The target is a bacterial DUF302 domain-containing protein.

Target sequence: MLYTVESRKPVATICEDLAKACAEEKFGLLAVYDLMEKMREKGIEFGGECVIFEVCNPLKALQMLEKNPELSTVLPCRIAVFRASDGRMRISAIRPTALMEFYGSVDLQGAAAEVEKTLKKIVDRAAR

Starting binder sequence: GRDGRSRRAFRRVILRAFFEFYEMLYDILEEYERSGKKMNPYAEDYIQYLLERQEERIREYQQ

The two are predicted to dock like this:
Amino acid sequence: MLYTVESRKPVATICEDLAKACAEEKFGLLAVYDLMEKMREKGIEFGGECVIFEVCNPLKALQMLEKNPELSTVLPCRIAVFRASDGRMRISAIRPTALMEFYGSVDLQGAAAEVEKTLKKIVDRAAR
Amino acid sequence: GRDGRSRRAFRRVILRAFFEFYEMLYDILEEYERSGKKMNPYAEDYIQYLLERQEERIREYQQ
């Protein structure tokens, strides 16, 4: 279901490299959520590091939505950058091909595989 | 990040990425207009939503 890699870099460096990798691969960056900072704004001490990126390949998104508007419930792609319980940084995303399998969208598996290949490159580059 | 200098550098990277995505969305719309192709109305609404969202993100990050 997931594609997950480890990184020895601090969270800020991973996030900067992730944003740059998105630009290099023509994945748009829609949003960034720093959960630790969001929780602090609400007076909640969240002791973990977790940043969520929403990223979008707009041409592939259009192709998918033209075939199945219900896919709007799972678009855009989400990449989580977080510190795991073992103290290591992880970068993780749900595989687009797994999502298309869940939705039974057989005719979109090719597009999902292309997005997934690029998503893995982005994640790998952010981790390195 | 917790370092103010590092946080400002990160915000500039993110702001640039937001502008780049905004430009991608406009390029898509211009290509459809130029080519005479019709975009599915639902897909068109989704692109418009993304444009409005990016305008808000850009304004937030420019403070």

All the structures and binding outcomes here are calculated; none comes from an experiment.

Two substitutions open the first round: F10M in the binder's first helix and A43Q in its second. What does this pair do to predicted binding?

Result: predicted binding is stronger, and the pair is carried forward as the working design. The starting binder had no reliable modelled placement, so there are no old contacts to compare. In the new model, binder Met10 lies against target Ala12 and Cys15. The side chain of binder Gln43 hydrogen-bonds to the backbone of target Leu62 and touches Leu62 and Glu66. A flexible apolar side chain at 10 and a polar one at 43 seem to suit these surfaces, but the round cannot say which matters more.

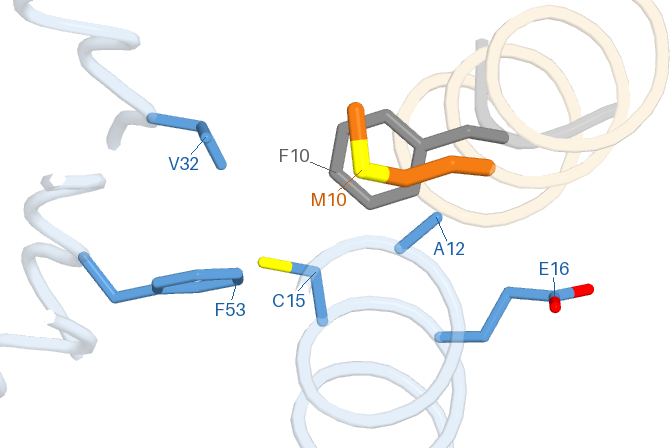
Close-up of F10M, old side chain gray, new one orange, with target residues Ala12, Cys15, Glu16, Val32 and Phe53 in blue. These views use one predicted model apiece and draw its polar contacts as dashes; the text follows the consensus of the predictions, so the two can differ.

Next comes A17E, which puts a negative charge in the middle of the binder's first helix. Does the charge help?

Result: predicted binding is about unchanged, so Ala17 stays. Ala17 touches target Leu29; Glu17 keeps that contact and adds target Ala19. Elsewhere, binder Phe18 loses target Leu30 and binder Phe21 loses target Cys56. The new charge finds no oppositely charged partner here, which may be why the larger side chain brings no benefit.

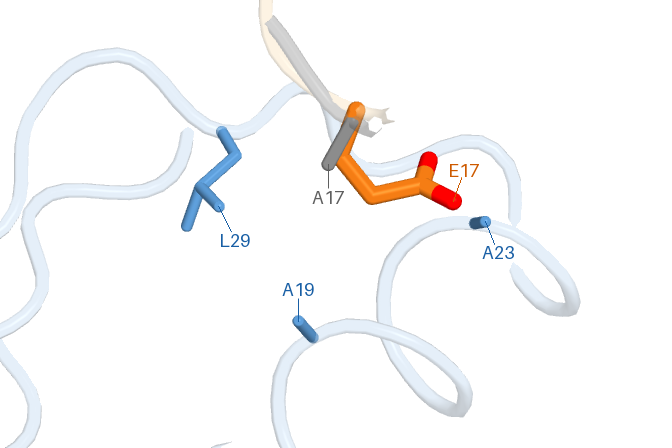
Close-up of A17E, with target residues Ala19, Ala23 and Leu29 drawn.

Position 43 now holds Gln. What if Q43E swaps it for an acid of nearly the same size?

Result: the prediction barely separates the two, and Gln43 is kept. Glu43 still touches target Leu62 but loses the hydrogen bond to its backbone, and it sits near target Glu66, which carries the same charge. Against that, binder Arg11 gains a salt bridge with target Glu37, and binder Tyr46 gains target Leu62. Contacts from binder Ile14, Phe18 and Tyr42 to target Leu29, Leu30 and Pro69 disappear. Gains and losses may roughly cancel.

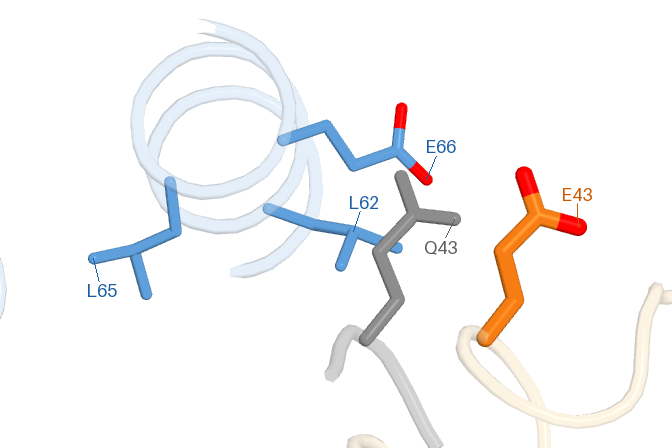
Close-up of Q43E, with target residues Leu62, Leu65 and Glu66 drawn.

Two aromatic residues change together in this round: F21L in the first helix and Y46F in the second. Can the binder spare a ring at 21 and a hydroxyl at 46?

Result: predicted binding stays about level, and neither substitution is kept. Leu21 holds on to target Gly28 and Leu30 but gives up Cys56 and Pro58. Phe46 keeps target Ala61 and Leu65 but loses Cys56 and Leu75. Binder Arg7 gains a salt bridge with target Glu37, and binder Val13 gains target Ala19, while binder Arg53 loses target Leu30. Both replacements remain apolar, which may be why the pair is tolerated; their separate effects are unknown.

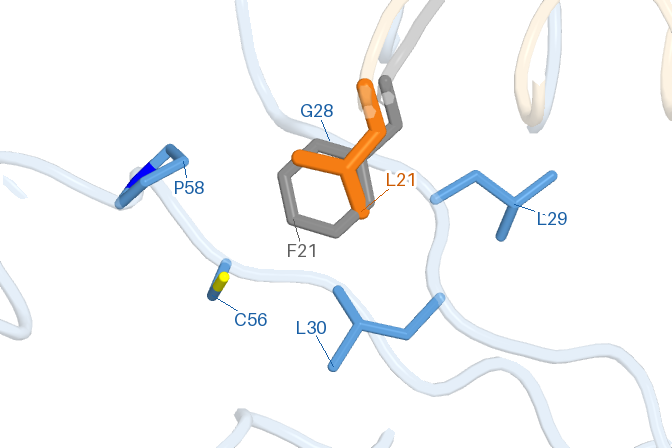
Close-up of F21L, with target residues Gly28, Leu29, Leu30, Cys56 and Pro58 drawn.

Near the end of the second helix, R57M trades a long, charged side chain for a long, apolar one. Which does the target prefer?

Result: the substitution comes out far ahead in the prediction, and Met57 joins the working design. Arg57 touches only target Ala31, whereas Met57 touches Ala31 and Val32. Two hydrogen bonds also appear nearby, from the side chain of binder Gln54 to the backbone of target Leu30 and from that of binder Tyr61 to the backbone of target Val32. An uncharged side chain probably fits better beside these apolar strand residues.

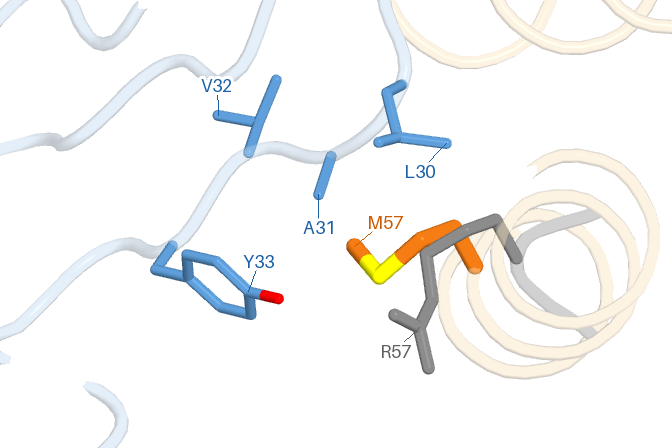
Close-up of R57M, with target residues Leu30, Ala31, Val32 and Tyr33 drawn.

Now F18W enlarges a first-helix aromatic while Y42R puts a positive charge at the start of the second helix. How does the pair fare?

Result: predicted binding is far weaker, and the working design stands. Yet the direct contacts survive: Trp18 still touches target Leu29, Leu30, Ala31 and Val32, even adding a side-chain hydrogen bond to the backbone of Leu29, and Arg42 still touches target Pro69. The visible losses lie elsewhere, in binder Met10's contact with target Glu16 and binder Gln54's hydrogen bond to the backbone of target Leu30. These seem too small to explain such a large drop, and the pair cannot be untangled.

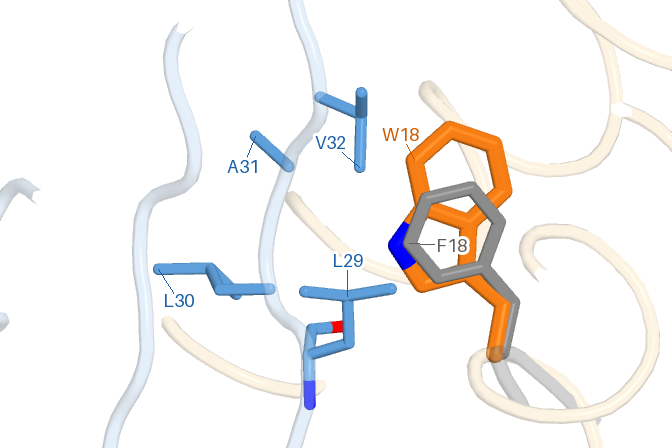
Close-up of F18W, with target residues Leu29, Leu30, Ala31 and Val32 drawn.

F18L takes the same position the other way, to a smaller side chain without a ring. Is the aromatic essential?

Result: apparently not, as predicted binding is about the same; Phe18 is retained all the same. Leu18 keeps target Leu29 but loses Leu30, Ala31 and Val32. Binder Arg53 picks up target Tyr33, while binder Leu25 loses target Pro58. Leucine is still apolar, which may be enough beside this strand.

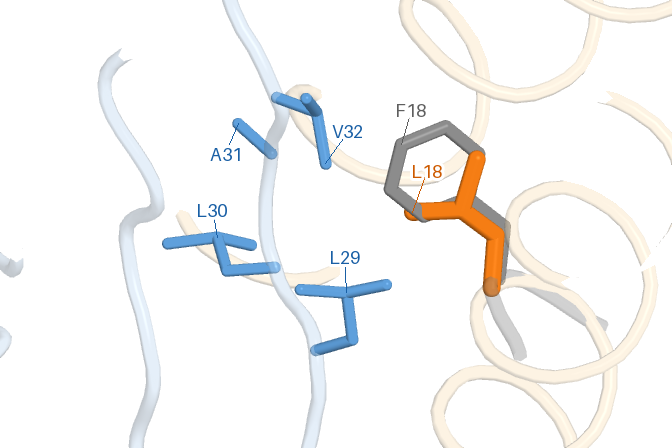
Close-up of F18L, with target residues Leu29, Leu30, Ala31 and Val32 drawn.

Y46H replaces a second-helix tyrosine with a smaller, more polar ring. Does that cost anything?

Result: no clear change in predicted binding, so Tyr46 remains. His46 keeps target Leu65 and Leu75 and loses Ala61. Binder Val13 also loses target Lys20, and binder Phe18 loses target Leu30. Histidine is still a flat ring, which may let it keep part of the apolar contact.

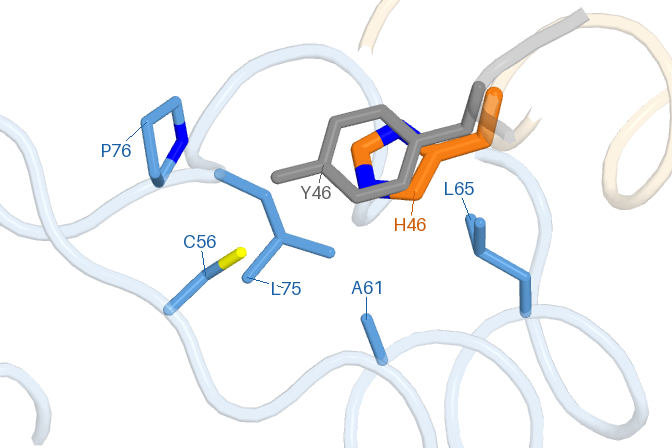
Close-up of Y46H, with target residues Cys56, Ala61, Leu65, Leu75 and Pro76 drawn.

Late in the first helix, L25F offers a bulkier apolar group. Is bigger better here?

Result: it comes out behind in the prediction, and Leu25 stays. Both side chains touch target Pro58, so the larger one adds no new partner. Meanwhile binder Ile14 loses target Leu29 and binder Phe21 loses target Cys56. The extra bulk may disturb its neighbours.

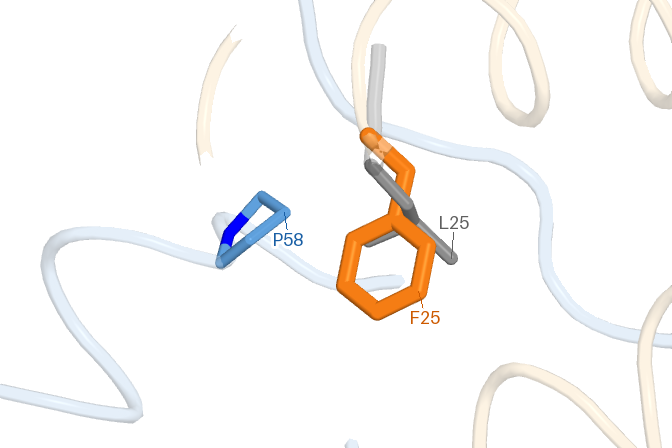
Close-up of L25F, with target residue Pro58 drawn.

Attention moves to position 53 in the second helix, where R53Y exchanges a positive charge for an aromatic ring. What follows?

Result: predicted binding is weaker, and Arg53 holds its place. Arg53 touches target Leu30 and Ala31, hydrogen-bonds to target Tyr33 and forms a salt bridge with target Glu54. Tyr53 keeps everything but the salt bridge and adds contact with Tyr33. Binder Gln54, next door, loses its hydrogen bond to the backbone of target Leu30. The bulky ring may be what unsettles this neighbour.

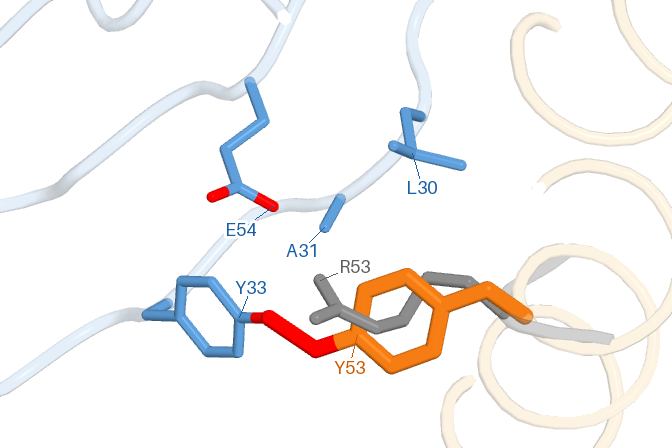
Close-up of R53Y, with target residues Leu30, Ala31, Tyr33 and Glu54 drawn.

R53Q also removes the charge, but without adding a ring. Does it share the tyrosine's fate?

Result: it does not; predicted binding is about unchanged, though Arg53 is still kept. Gln53 retains target Leu30 and the hydrogen bond to target Tyr33, and loses both Ala31 and the salt bridge with Glu54. That salt bridge therefore looks dispensable in the prediction.

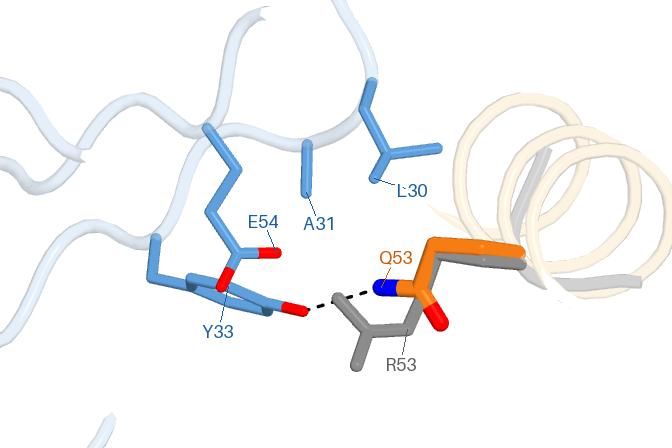
Close-up of R53Q, with target residues Leu30, Ala31, Tyr33 and Glu54 drawn.

R53K keeps the positive charge on a slimmer side chain. Where does lysine land?

Result: it comes out ahead in the prediction, and Lys53 enters the working design. It preserves target Leu30, Ala31 and the hydrogen bond to Tyr33, while the salt bridge with target Glu54 is no longer seen. The contacts show what lysine preserves, but not why it should beat arginine.

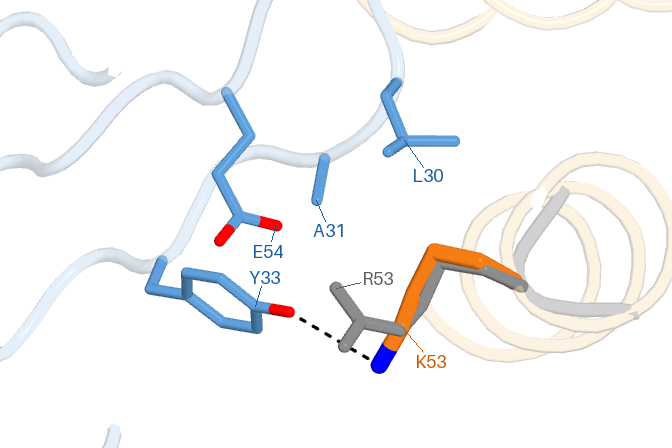
Close-up of R53K, with target residues Leu30, Ala31, Tyr33 and Glu54 drawn.

Two second-helix residues change at once: L50M and Q54T. Can these fairly similar side chains stand in?

Result: predicted binding is far weaker, and both are dropped. In the working design, Leu50 touches target Leu30 and Cys56, and the side chain of Gln54 touches Leu30 and hydrogen-bonds to the backbone of target Leu29 and Leu30. With the pair in place, the model no longer gives a placement that can be trusted. Threonine is shorter than glutamine and may not reach the same partners, but this round cannot divide the blame.

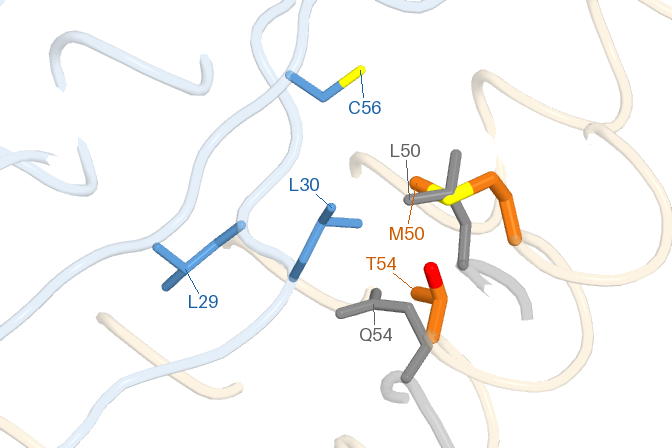
Close-up of L50M and Q54T, with target residues Leu29, Leu30 and Cys56 drawn.

F18Y adds a hydroxyl to a first-helix ring, while Y49M removes a ring from the second helix. What is the combined effect?

Result: the pair comes out behind in the prediction and goes no further. Tyr18 keeps target Leu29, Leu30 and Ala31, and its side chain hydrogen-bonds to the backbone of target Val32. Tyr49 touches target Leu30, but Met49 holds no lasting contact. Binder Lys53 loses target Ala31, and binder Tyr61 loses its contact and hydrogen bond at target Val32. The lost contacts fit the decline, without showing which substitution causes it.

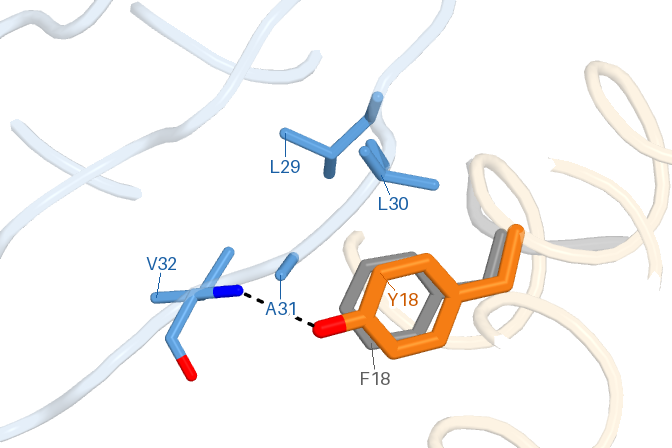
Close-up of F18Y, with target residues Leu29, Leu30, Ala31 and Val32 drawn.

Another pair follows: V13L in the first helix and Y46I in the second. Does apolar character alone suffice at 46?

Result: predicted binding is far weaker, and the working design is unchanged. Leu13 touches the same target residues as Val13, Glu16 and Lys20. Ile46 keeps only target Leu65, where Tyr46 also reaches Cys56, Ala61 and Leu75. Binder Phe21 gains target Leu29, but binder Tyr49 loses Leu30, as does the hydrogen bond from Gln54. Losing the ring at 46 may contribute, although V13L cannot be cleared.

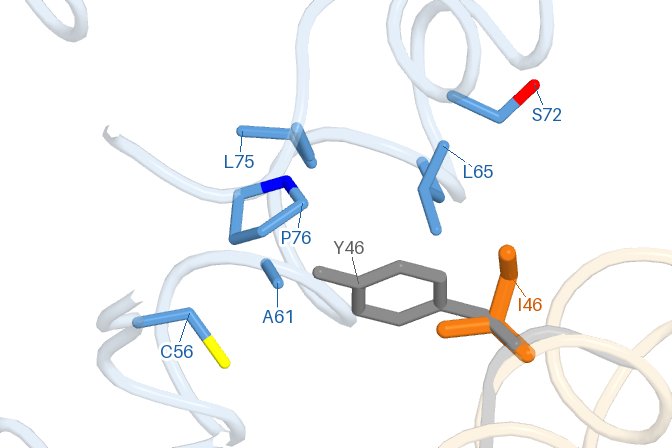
Close-up of Y46I, with target residues Cys56, Ala61, Leu65, Ser72, Leu75 and Pro76 drawn.

Q54A trims one second-helix side chain and changes nothing else. How much does that glutamine matter?

Result: predicted binding is weaker, so Gln54 stays. The hydrogen bonds to the backbone of target Leu29 and Leu30 vanish, and Ala54 has only a marginal contact with Leu30. Binder Phe21 gains target Leu29, while binder Tyr49 loses Leu30. Alanine has no polar side-chain group to replace those hydrogen bonds, which likely accounts for some of the loss.

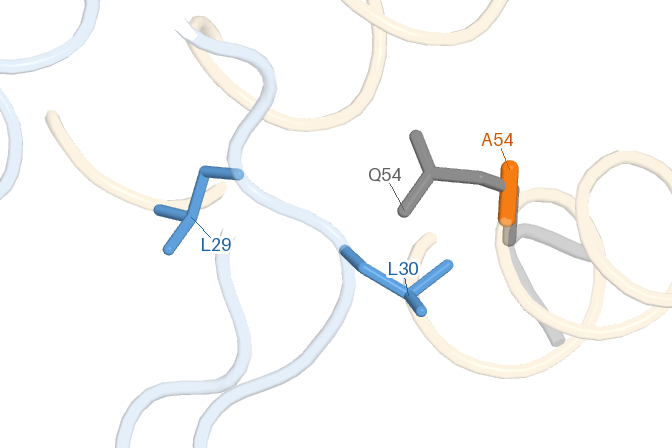
Close-up of Q54A, with target residues Leu29 and Leu30 drawn.

In the loop between the binder's helices, M39S swaps a long apolar side chain for a small polar one. Does a loop position count?

Result: it seems to count heavily, as predicted binding is far weaker and Met39 is kept. Met39 touches target Leu62; Ser39 has no stable partner. Binder Tyr42 and Gln43 gain target Glu66, the latter through a hydrogen bond, and binder Tyr46 gains Leu62. But binder Phe18 loses Leu30, Tyr32 loses Leu62 and Tyr42 loses Pro69. Serine is probably too small and polar to replace methionine beside Leu62.

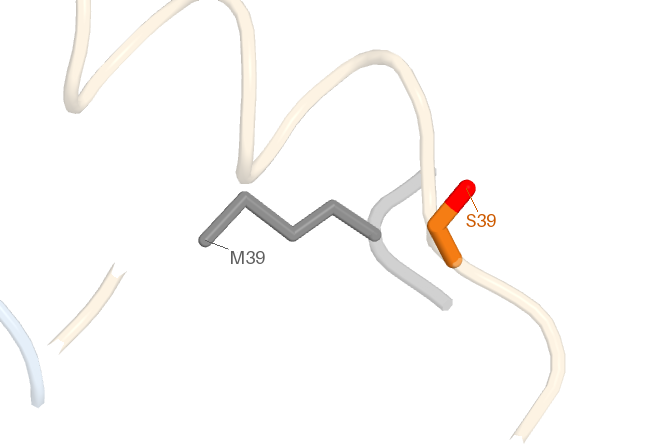
Close-up of M39S, the old binder laid onto the new pose, with no target residue close enough to be drawn.

The best design overall is the one carrying F10M, A43Q, R53K and R57M, with predicted binding far stronger than the starting binder's.

Final binder sequence: GRDGRSRRAMRRVILRAFFEFYEMLYDILEEYERSGKKMNPYQEDYIQYLLEKQEEMIREYQQ

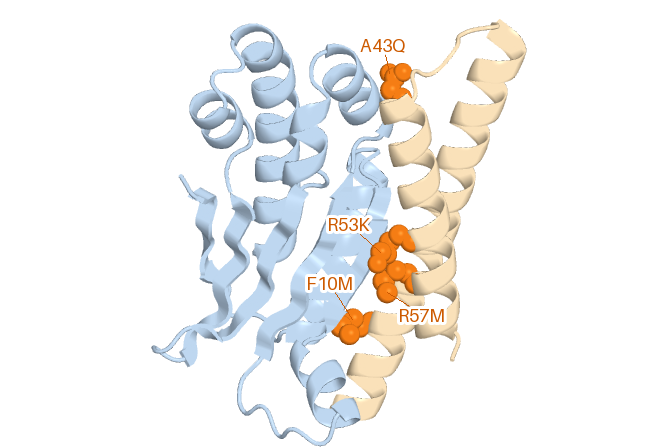
The whole final complex, target pale blue and binder pale orange, with the side chains that differ from the start as orange spheres.

What does this target want from a binder? The predictions favor two helices set against the target's strand from Gly28 to Tyr33 and its helical surface around Leu62.

Beside the strand, they favor an apolar side chain at 57, where methionine far outdoes arginine. Position 18 accepts phenylalanine or leucine; tryptophan and tyrosine were tried there only alongside other substitutions, so their poor showings remain ambiguous. At 54, glutamine is worth keeping for its hydrogen bonds to the strand's backbone. At 53, lysine leads, arginine and glutamine are close to each other, and tyrosine falls behind.

Around Leu62, the predictions favor methionine at 39 over serine. Position 43 takes glutamine or glutamate about equally. At 46, tyrosine and histidine are nearly equal, and phenylalanine is tolerated alongside F21L; isoleucine fails only in company with V13L. Methionine at 10 arrived together with Gln43, so its own share is unknown.

The predictions advise against extra bulk at 25, shortening the side chain at 54, and a small polar residue at 39. Changing 50 and 54 together also does badly, though the part played by 50 is unresolved. Whether any of these designs truly binds is still unknown.